# Nanobody design against very short patch repair endonuclease

The target is a bacterial very short patch repair endonuclease, an enzyme that nicks DNA at T:G mismatches.

Target sequence: MADVHSVETRSYNMSQIKGKNTKPEMLVRKFLHANGFRYRLHVKDMPGRPDIILPKYKTVIFINGCFWHGHEGCKYYVIPKTRTDWWRQKINSNINNDRKACQKLTENQWNVIVIWECELRKDKLENTLKELLVKLGKT

Starting nanobody: EVQLVESGGGLVQAGGSLRLFCAASGFPIRYFQTAWLRQAPGKRREWVALINSNGILVYADSVKDRFTISRDNAKNTVSLQMNSLKPEDTAIYFCARPGSGGRYLWGQGTQVTVSS

Co-folded model of the target and the binder:
Amino acid sequence: MADVHSVETRSYNMSQIKGKNTKPEMLVRKFLHANGFRYRLHVKDMPGRPDIILPKYKTVIFINGCFWHGHEGCKYYVIPKTRTDWWRQKINSNINNDRKACQKLTENQWNVIVIWECELRKDKLENTLKELLVKLGKT
Amino acid sequence: EVQLVESGGGLVQAGGSLRLFCAASGFPIRYFQTAWLRQAPGKRREWVALINSNGILVYADSVKDRFTISRDNAKNTVSLQMNSLKPEDTAIYFCARPGSGGRYLWGQGTQVTVSS
């Protein structure tokens, strides 16, 4: 290994080639790392426990599963026909918790970015990641 | 060029209303949380209202129930409807959004003067 950038570049390229089975959160984290962003995970006591925290940018990123977080209008958000009321109540509870967490973060002047997992699928991935750079203030 | 331009300020009597506009150019306003702040003479700049990229609205206690922030993605603007204005609302009003490297992008400001 000649240097850290060489190892990271090769690892990132291999991940892009093997994009299948890559967790949506991992795709975003690897992209941020490759573009020079420092981020933190598992920050204690953050409302809603954001998946990715960028303190320098006072920004948090939530990567939401479309079913569990009730992605309105999304083909991956379909309430099961079995125990429908239970699932509806459960998902509504998640939606309410998401709203409350976003409110608290926004009141503390955090910039909140939400990425839905469907936006990280192969056909949308490149555009979603380019938009993320814009949302972080990159030109 | 990336910029924000405020407008709609003016002189208004107490109890009156004004609507401020923040026009964004060079970027889609919908991607950014956008805040209105104000600075009264001799005072520090204070935040007033905020709309985040997810549509969540936040207001300072002093303007809650009187001011309404909104965003028009088609016109690429954020506006501030100010009702029941008081002399204490007299200030230069700025809109701002997150910028590069954790810095904010600011507009030039628009003056609001509320006479008794």

The site spans a target strand (Asn111 to Val114), two helical stretches (Cys102 to Glu107 and Glu131 to Lys135) and nearby loops. Numbering is sequential along each chain rather than by an antibody scheme, and residues are the binder's unless assigned to the target. Every structure and binding effect described here is computed, not measured.

1. The candidate with N54R, V58M and S100T is strongly disfavored by the calculation. In the starting design, Val58 of CDR2 rests against target Thr106 and Glu107, and Ser100 of CDR3 hydrogen-bonds to the backbone of target Gly137. The larger replacements may crowd the interface, but no reliable pose emerges to show it.

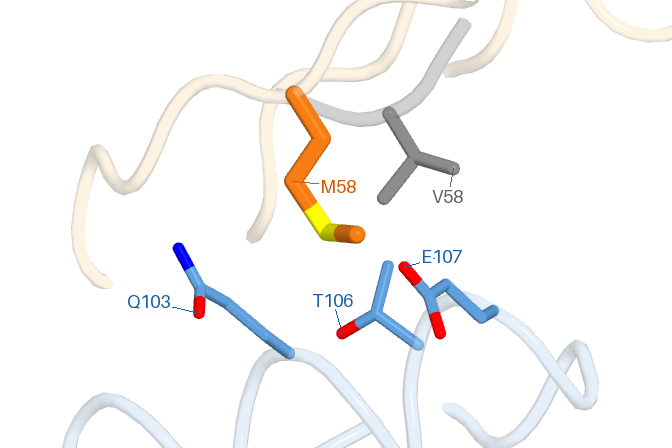
V58M beside target Gln103, Thr106 and Glu107, with the old side chain gray, the new one orange and target residues blue. The close-ups each come from a single predicted structure, whose polar contacts are dashed; some don't hold up in repeat predictions, and the text doesn't count them.

2. With Y31W, F32L and L50E, predicted affinity is far lower than at the start. Tyr31 and Phe32 of CDR1 originally cover target Val134 and Lys135, while Leu50 grazes target Thr106. The candidate cannot be placed confidently; a bulky indole or a partly buried charge could be responsible.

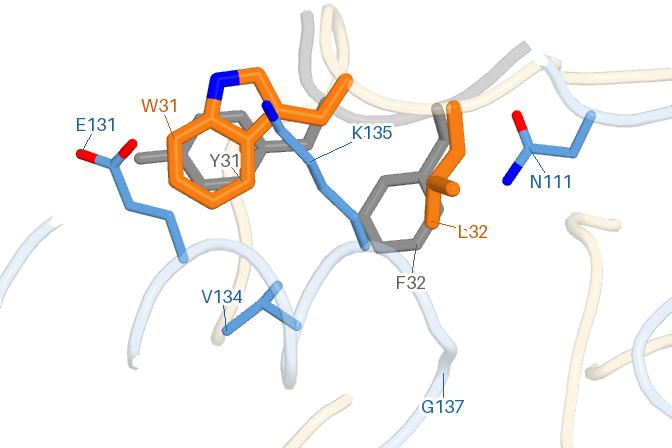
Y31W and F32L near target Glu131, Val134 and Lys135.

3. L57H, G99D and G102F together are heavily disfavored. The original residues only skim the target, and the new binding mode is uncertain. Replacing two glycines may restrict the shapes open to CDR3.

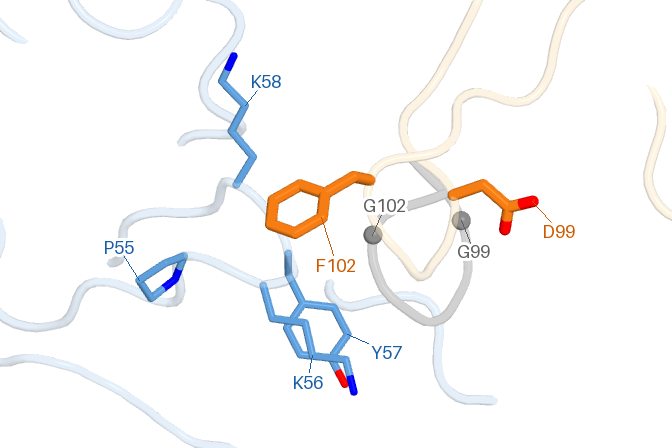
G102F and G99D with target Lys56, Tyr57 and Lys58.

4. Combining L50H, G102E and Y104L gives much lower predicted affinity and no dependable pose. All three positions have only marginal contacts beforehand. Polar histidine may suit the space beside target Thr106 poorly, but its effect is not isolated.

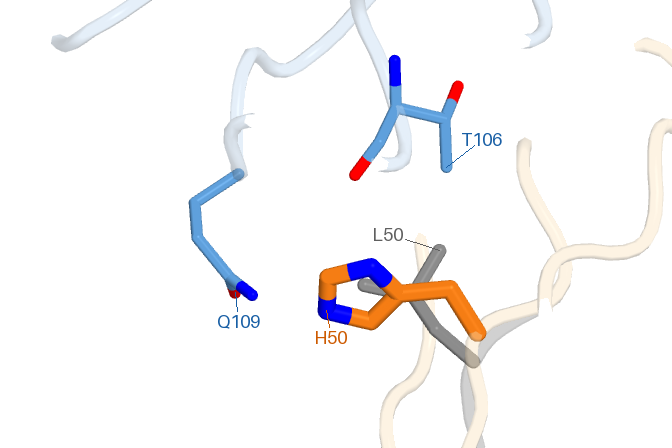
L50H next to target Thr106 and Gln109.

5. The calculation strongly disfavors Y31R, G101L and Y104F, so the starting design remains the running best. Tyr31 hydrogen-bonds to target Glu131 and lies over target Val134 and Lys135. Arginine might pair with the glutamate yet cover the nonpolar surface poorly; the modelled complex is too uncertain to tell.

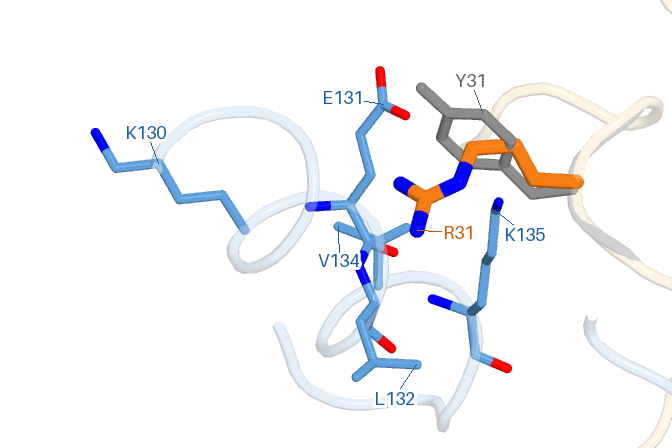
Y31R laid onto the earlier design's pose, near target Glu131, Val134 and Lys135.

6. Predicted affinity is higher with Y31F, L50I and G102N, and this candidate becomes the running best. Phe31 keeps the tyrosine's packing without its hydrogen bond, suggesting that the hydroxyl is dispensable. Beta-branched Ile50 settles against target Thr106, which leucine hardly reaches, and Asn102 forms a backbone-to-backbone hydrogen bond with target Lys56. Tyr104 gains a bond to the backbone of target Gln109, while Ser100 loses its bond to target Gly137. No single mutation can take the credit.

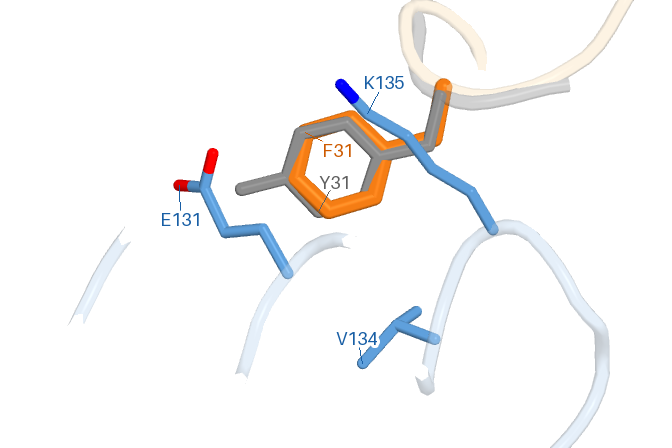
Y31F with target Glu131, Val134 and Lys135.

7. The pair I50L and N54F is strongly disfavored against the new running best. There, Ile50 contacts target Thr106 and Asn54 sits against target Val114. The candidate has no trustworthy pose; the reversion may loosen packing, or phenylalanine may be too large beside the strand.

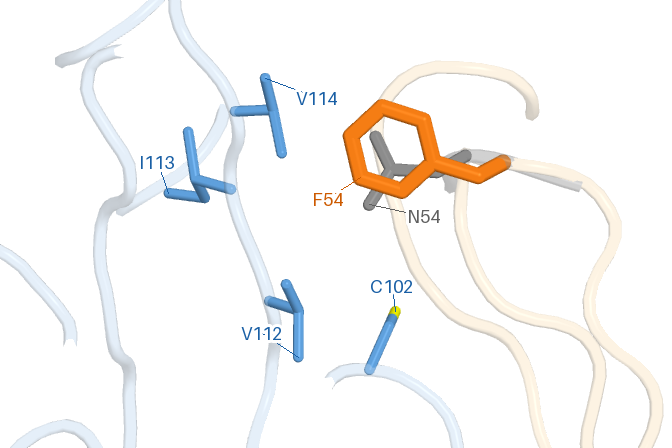
N54F near target Cys102, Val112 and Val114.

8. F31L, F32M and I56V are strongly favored by the calculation, and all are carried forward. Leu31 retains contact with target Glu131, Val134 and Lys135, Met32 keeps only target Val134, and Val56 still meets target Cys102 and Gln103. Elsewhere, Arg30 gains a salt bridge to target Glu131, Gln33 bonds to the backbone of target Val112, and Val2 reaches target Thr139. Slimmer hydrophobic side chains plausibly let their polar neighbors approach the target.

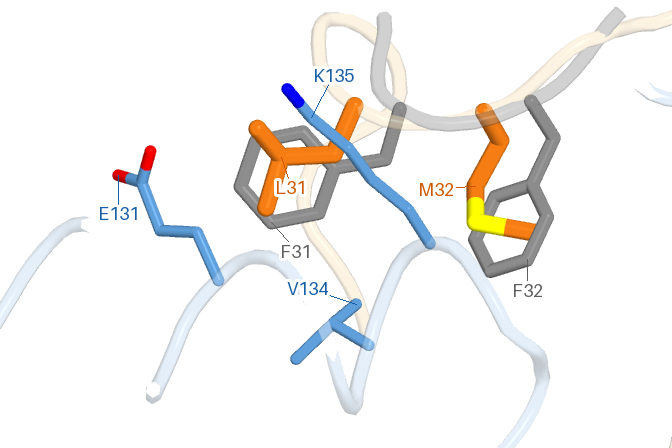
F31L and F32M beside target Glu131, Val134 and Lys135.

9. Adding N52S and G99F yields higher predicted affinity and a new running best. Both positions touch the target only lightly, before and after, so the benefit may be indirect. In CDR3, Arg97 now hydrogen-bonds to the backbone of target Thr139, and Ser100 pairs backbone to backbone with target Gly137. Val2 gives up target Thr139, and Trp47 loses target Glu107.

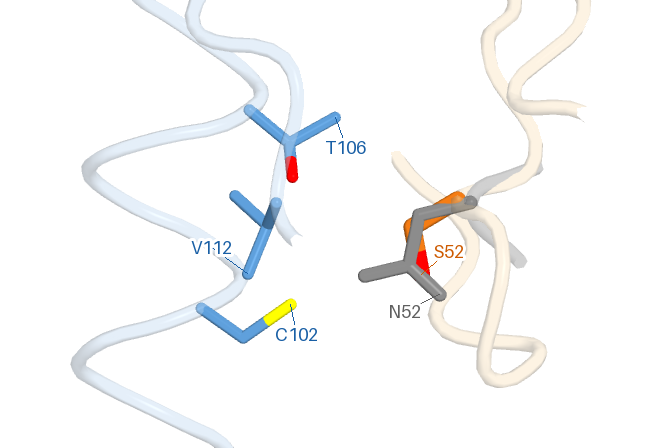
N52S with target Cys102, Thr106 and Val112.

10. For L31G, F99P and G101E, predicted affinity is far lower. Glycine removes the leucine's packing on the target helix, and proline may reshape CDR3. Glu101 makes a salt bridge with target Lys138, but Gln33, Arg97 and Ser100 lose their bonds to target Val112, Thr139 and Gly137, respectively. One new charge pair apparently cannot offset these losses.

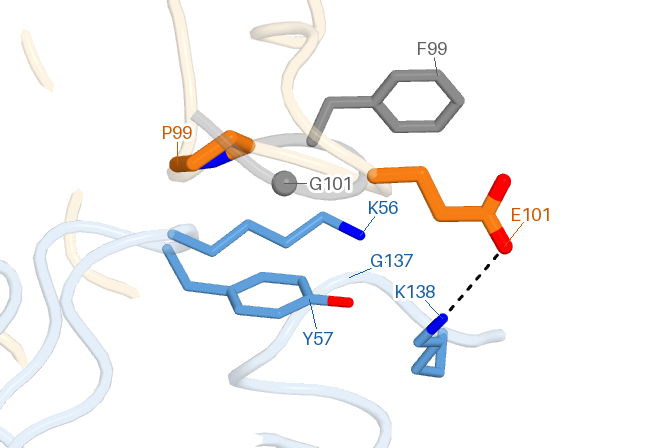
G101E and F99P near target Tyr57, Gly137 and Lys138.

11. The candidate carrying L31M, S53D and R97Y is heavily disfavored. Asp53 forms a salt bridge with target Lys135, but Met31 does not lie against that lysine as leucine does. Tyr97 finds no stable partner, Gln33 leaves target Asn111, and the backbone bonds of Ser100 and Asn102 disappear, suggesting that CDR3 has shifted.

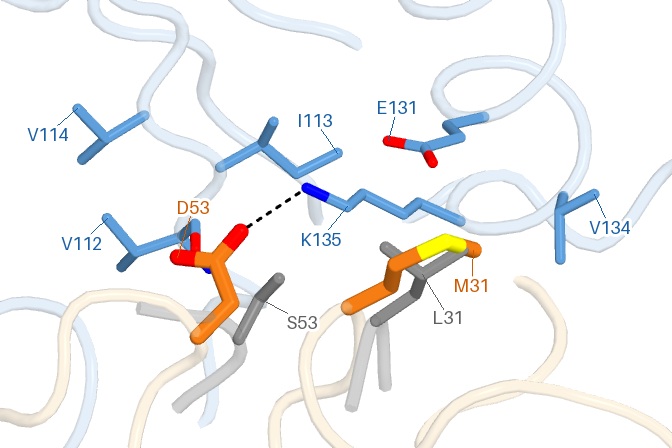
L31M and S53D with target Val112, Glu131, Val134 and Lys135.

12. I50L with G101L lowers predicted affinity sharply. Leu50 still meets target Thr106, Leu101 adds packing against target Lys56 and Tyr57, Ser53 bonds to the backbone of target Val112, and Asn102 reaches target Lys58. These contacts do not explain the result.

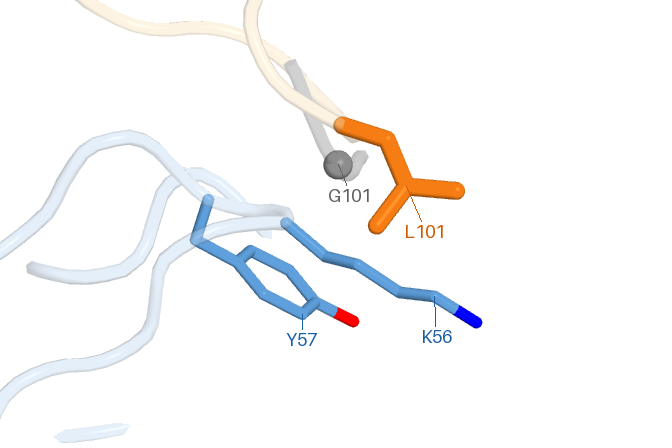
G101L beside target Lys56 and Tyr57.

13. The calculation strongly disfavors S52T, V56Y and R97Y and finds no convincing pose. Tyrosine may be too bulky where Val56 fits against target Cys102 and Gln103. The candidate also gives up the arginine that bonds to target Thr139.

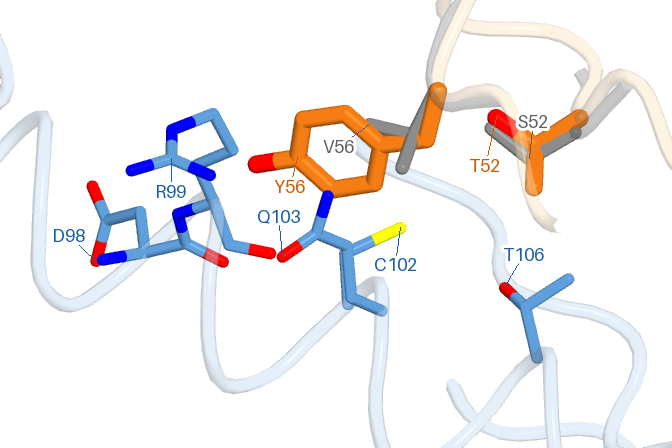
V56Y and S52T laid onto the earlier design's pose, near target Cys102, Gln103 and Thr106.

14. Much lower predicted affinity follows R97D, S100D and G101S. Arg97 and Ser100 hold the target's C-terminal backbone in the running best. Two aspartates could disturb this loop through repulsion or the cost of shedding water, though the candidate's placement is unresolved.

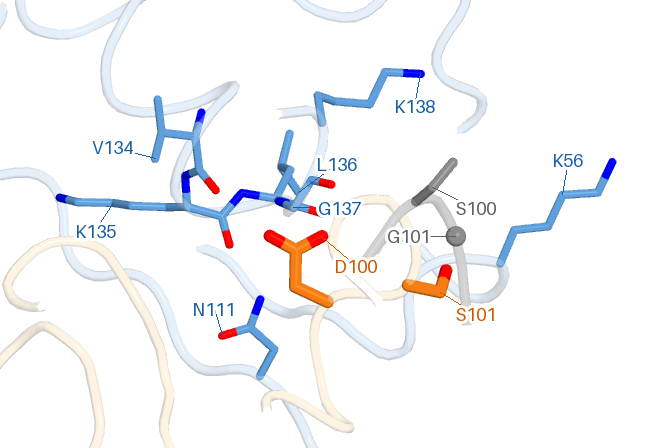
S100D and G101S laid onto the earlier design's pose, near target Lys56, Gly137 and Lys138.

15. Q33R, R97F and P98L are strongly disfavored, leaving no reliable complex. In the running best, Gln33 bonds to the backbone of target Trp110 and Val112 and, with Pro98, rests on target Asn111. Arginine cannot reproduce the amide's donor and acceptor pair, and a phenylalanine side chain cannot hydrogen-bond as arginine does, which may account for the drop.

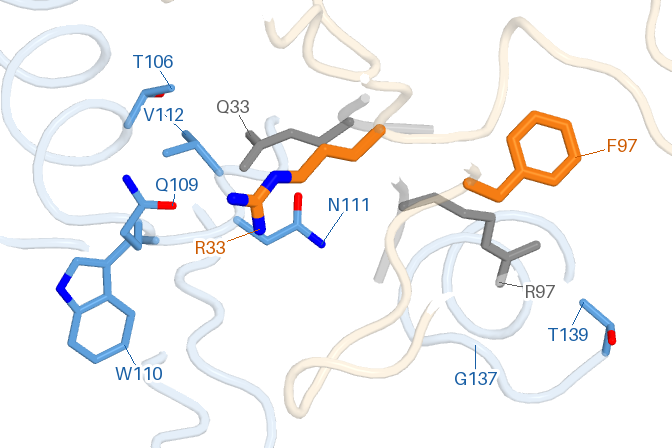
Q33R and R97F with target Trp110, Asn111, Val112 and Thr139.

The best design overall is candidate 9, with far higher predicted affinity than the start and a confidently modelled interface. It carries Y31L, F32M, L50I, N52S, I56V, G99F and G102N.

Final sequence: EVQLVESGGGLVQAGGSLRLFCAASGFPIRLMQTAWLRQAPGKRREWVAIISSNGVLVYADSVKDRFTISRDNAKNTVSLQMNSLKPEDTAIYFCARPFSGNRYLWGQGTQVTVSS

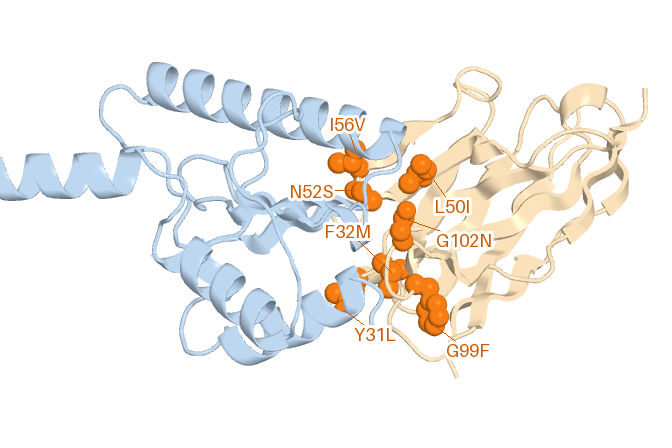
The final complex, with the target pale blue, the binder pale orange and side chains that differ from the start as orange spheres.

The predictions favor moderately sized hydrophobic side chains against both target helices: Leu31 and Met32 around target Val134, and Ile50, Val56 and Val58 along target Cys102 to Glu107. They favor a positive Arg30 opposite target Glu131, and the amides of Gln33 and Asn54, with compact Pro98, along the strand. CDR3 holds the target's backbone through Arg97, Ser100 and Asn102.

Disfavored candidates include those with glycine at binder position 31, bulky residues at 54 or 56, a return to leucine at 50, or replacements for Gln33, Arg97 or Gly101. These mutations all come in combination, so each warning is tentative. New salt bridges do not raise predicted affinity in the candidates that also lose hydrogen bonds to the target's backbone.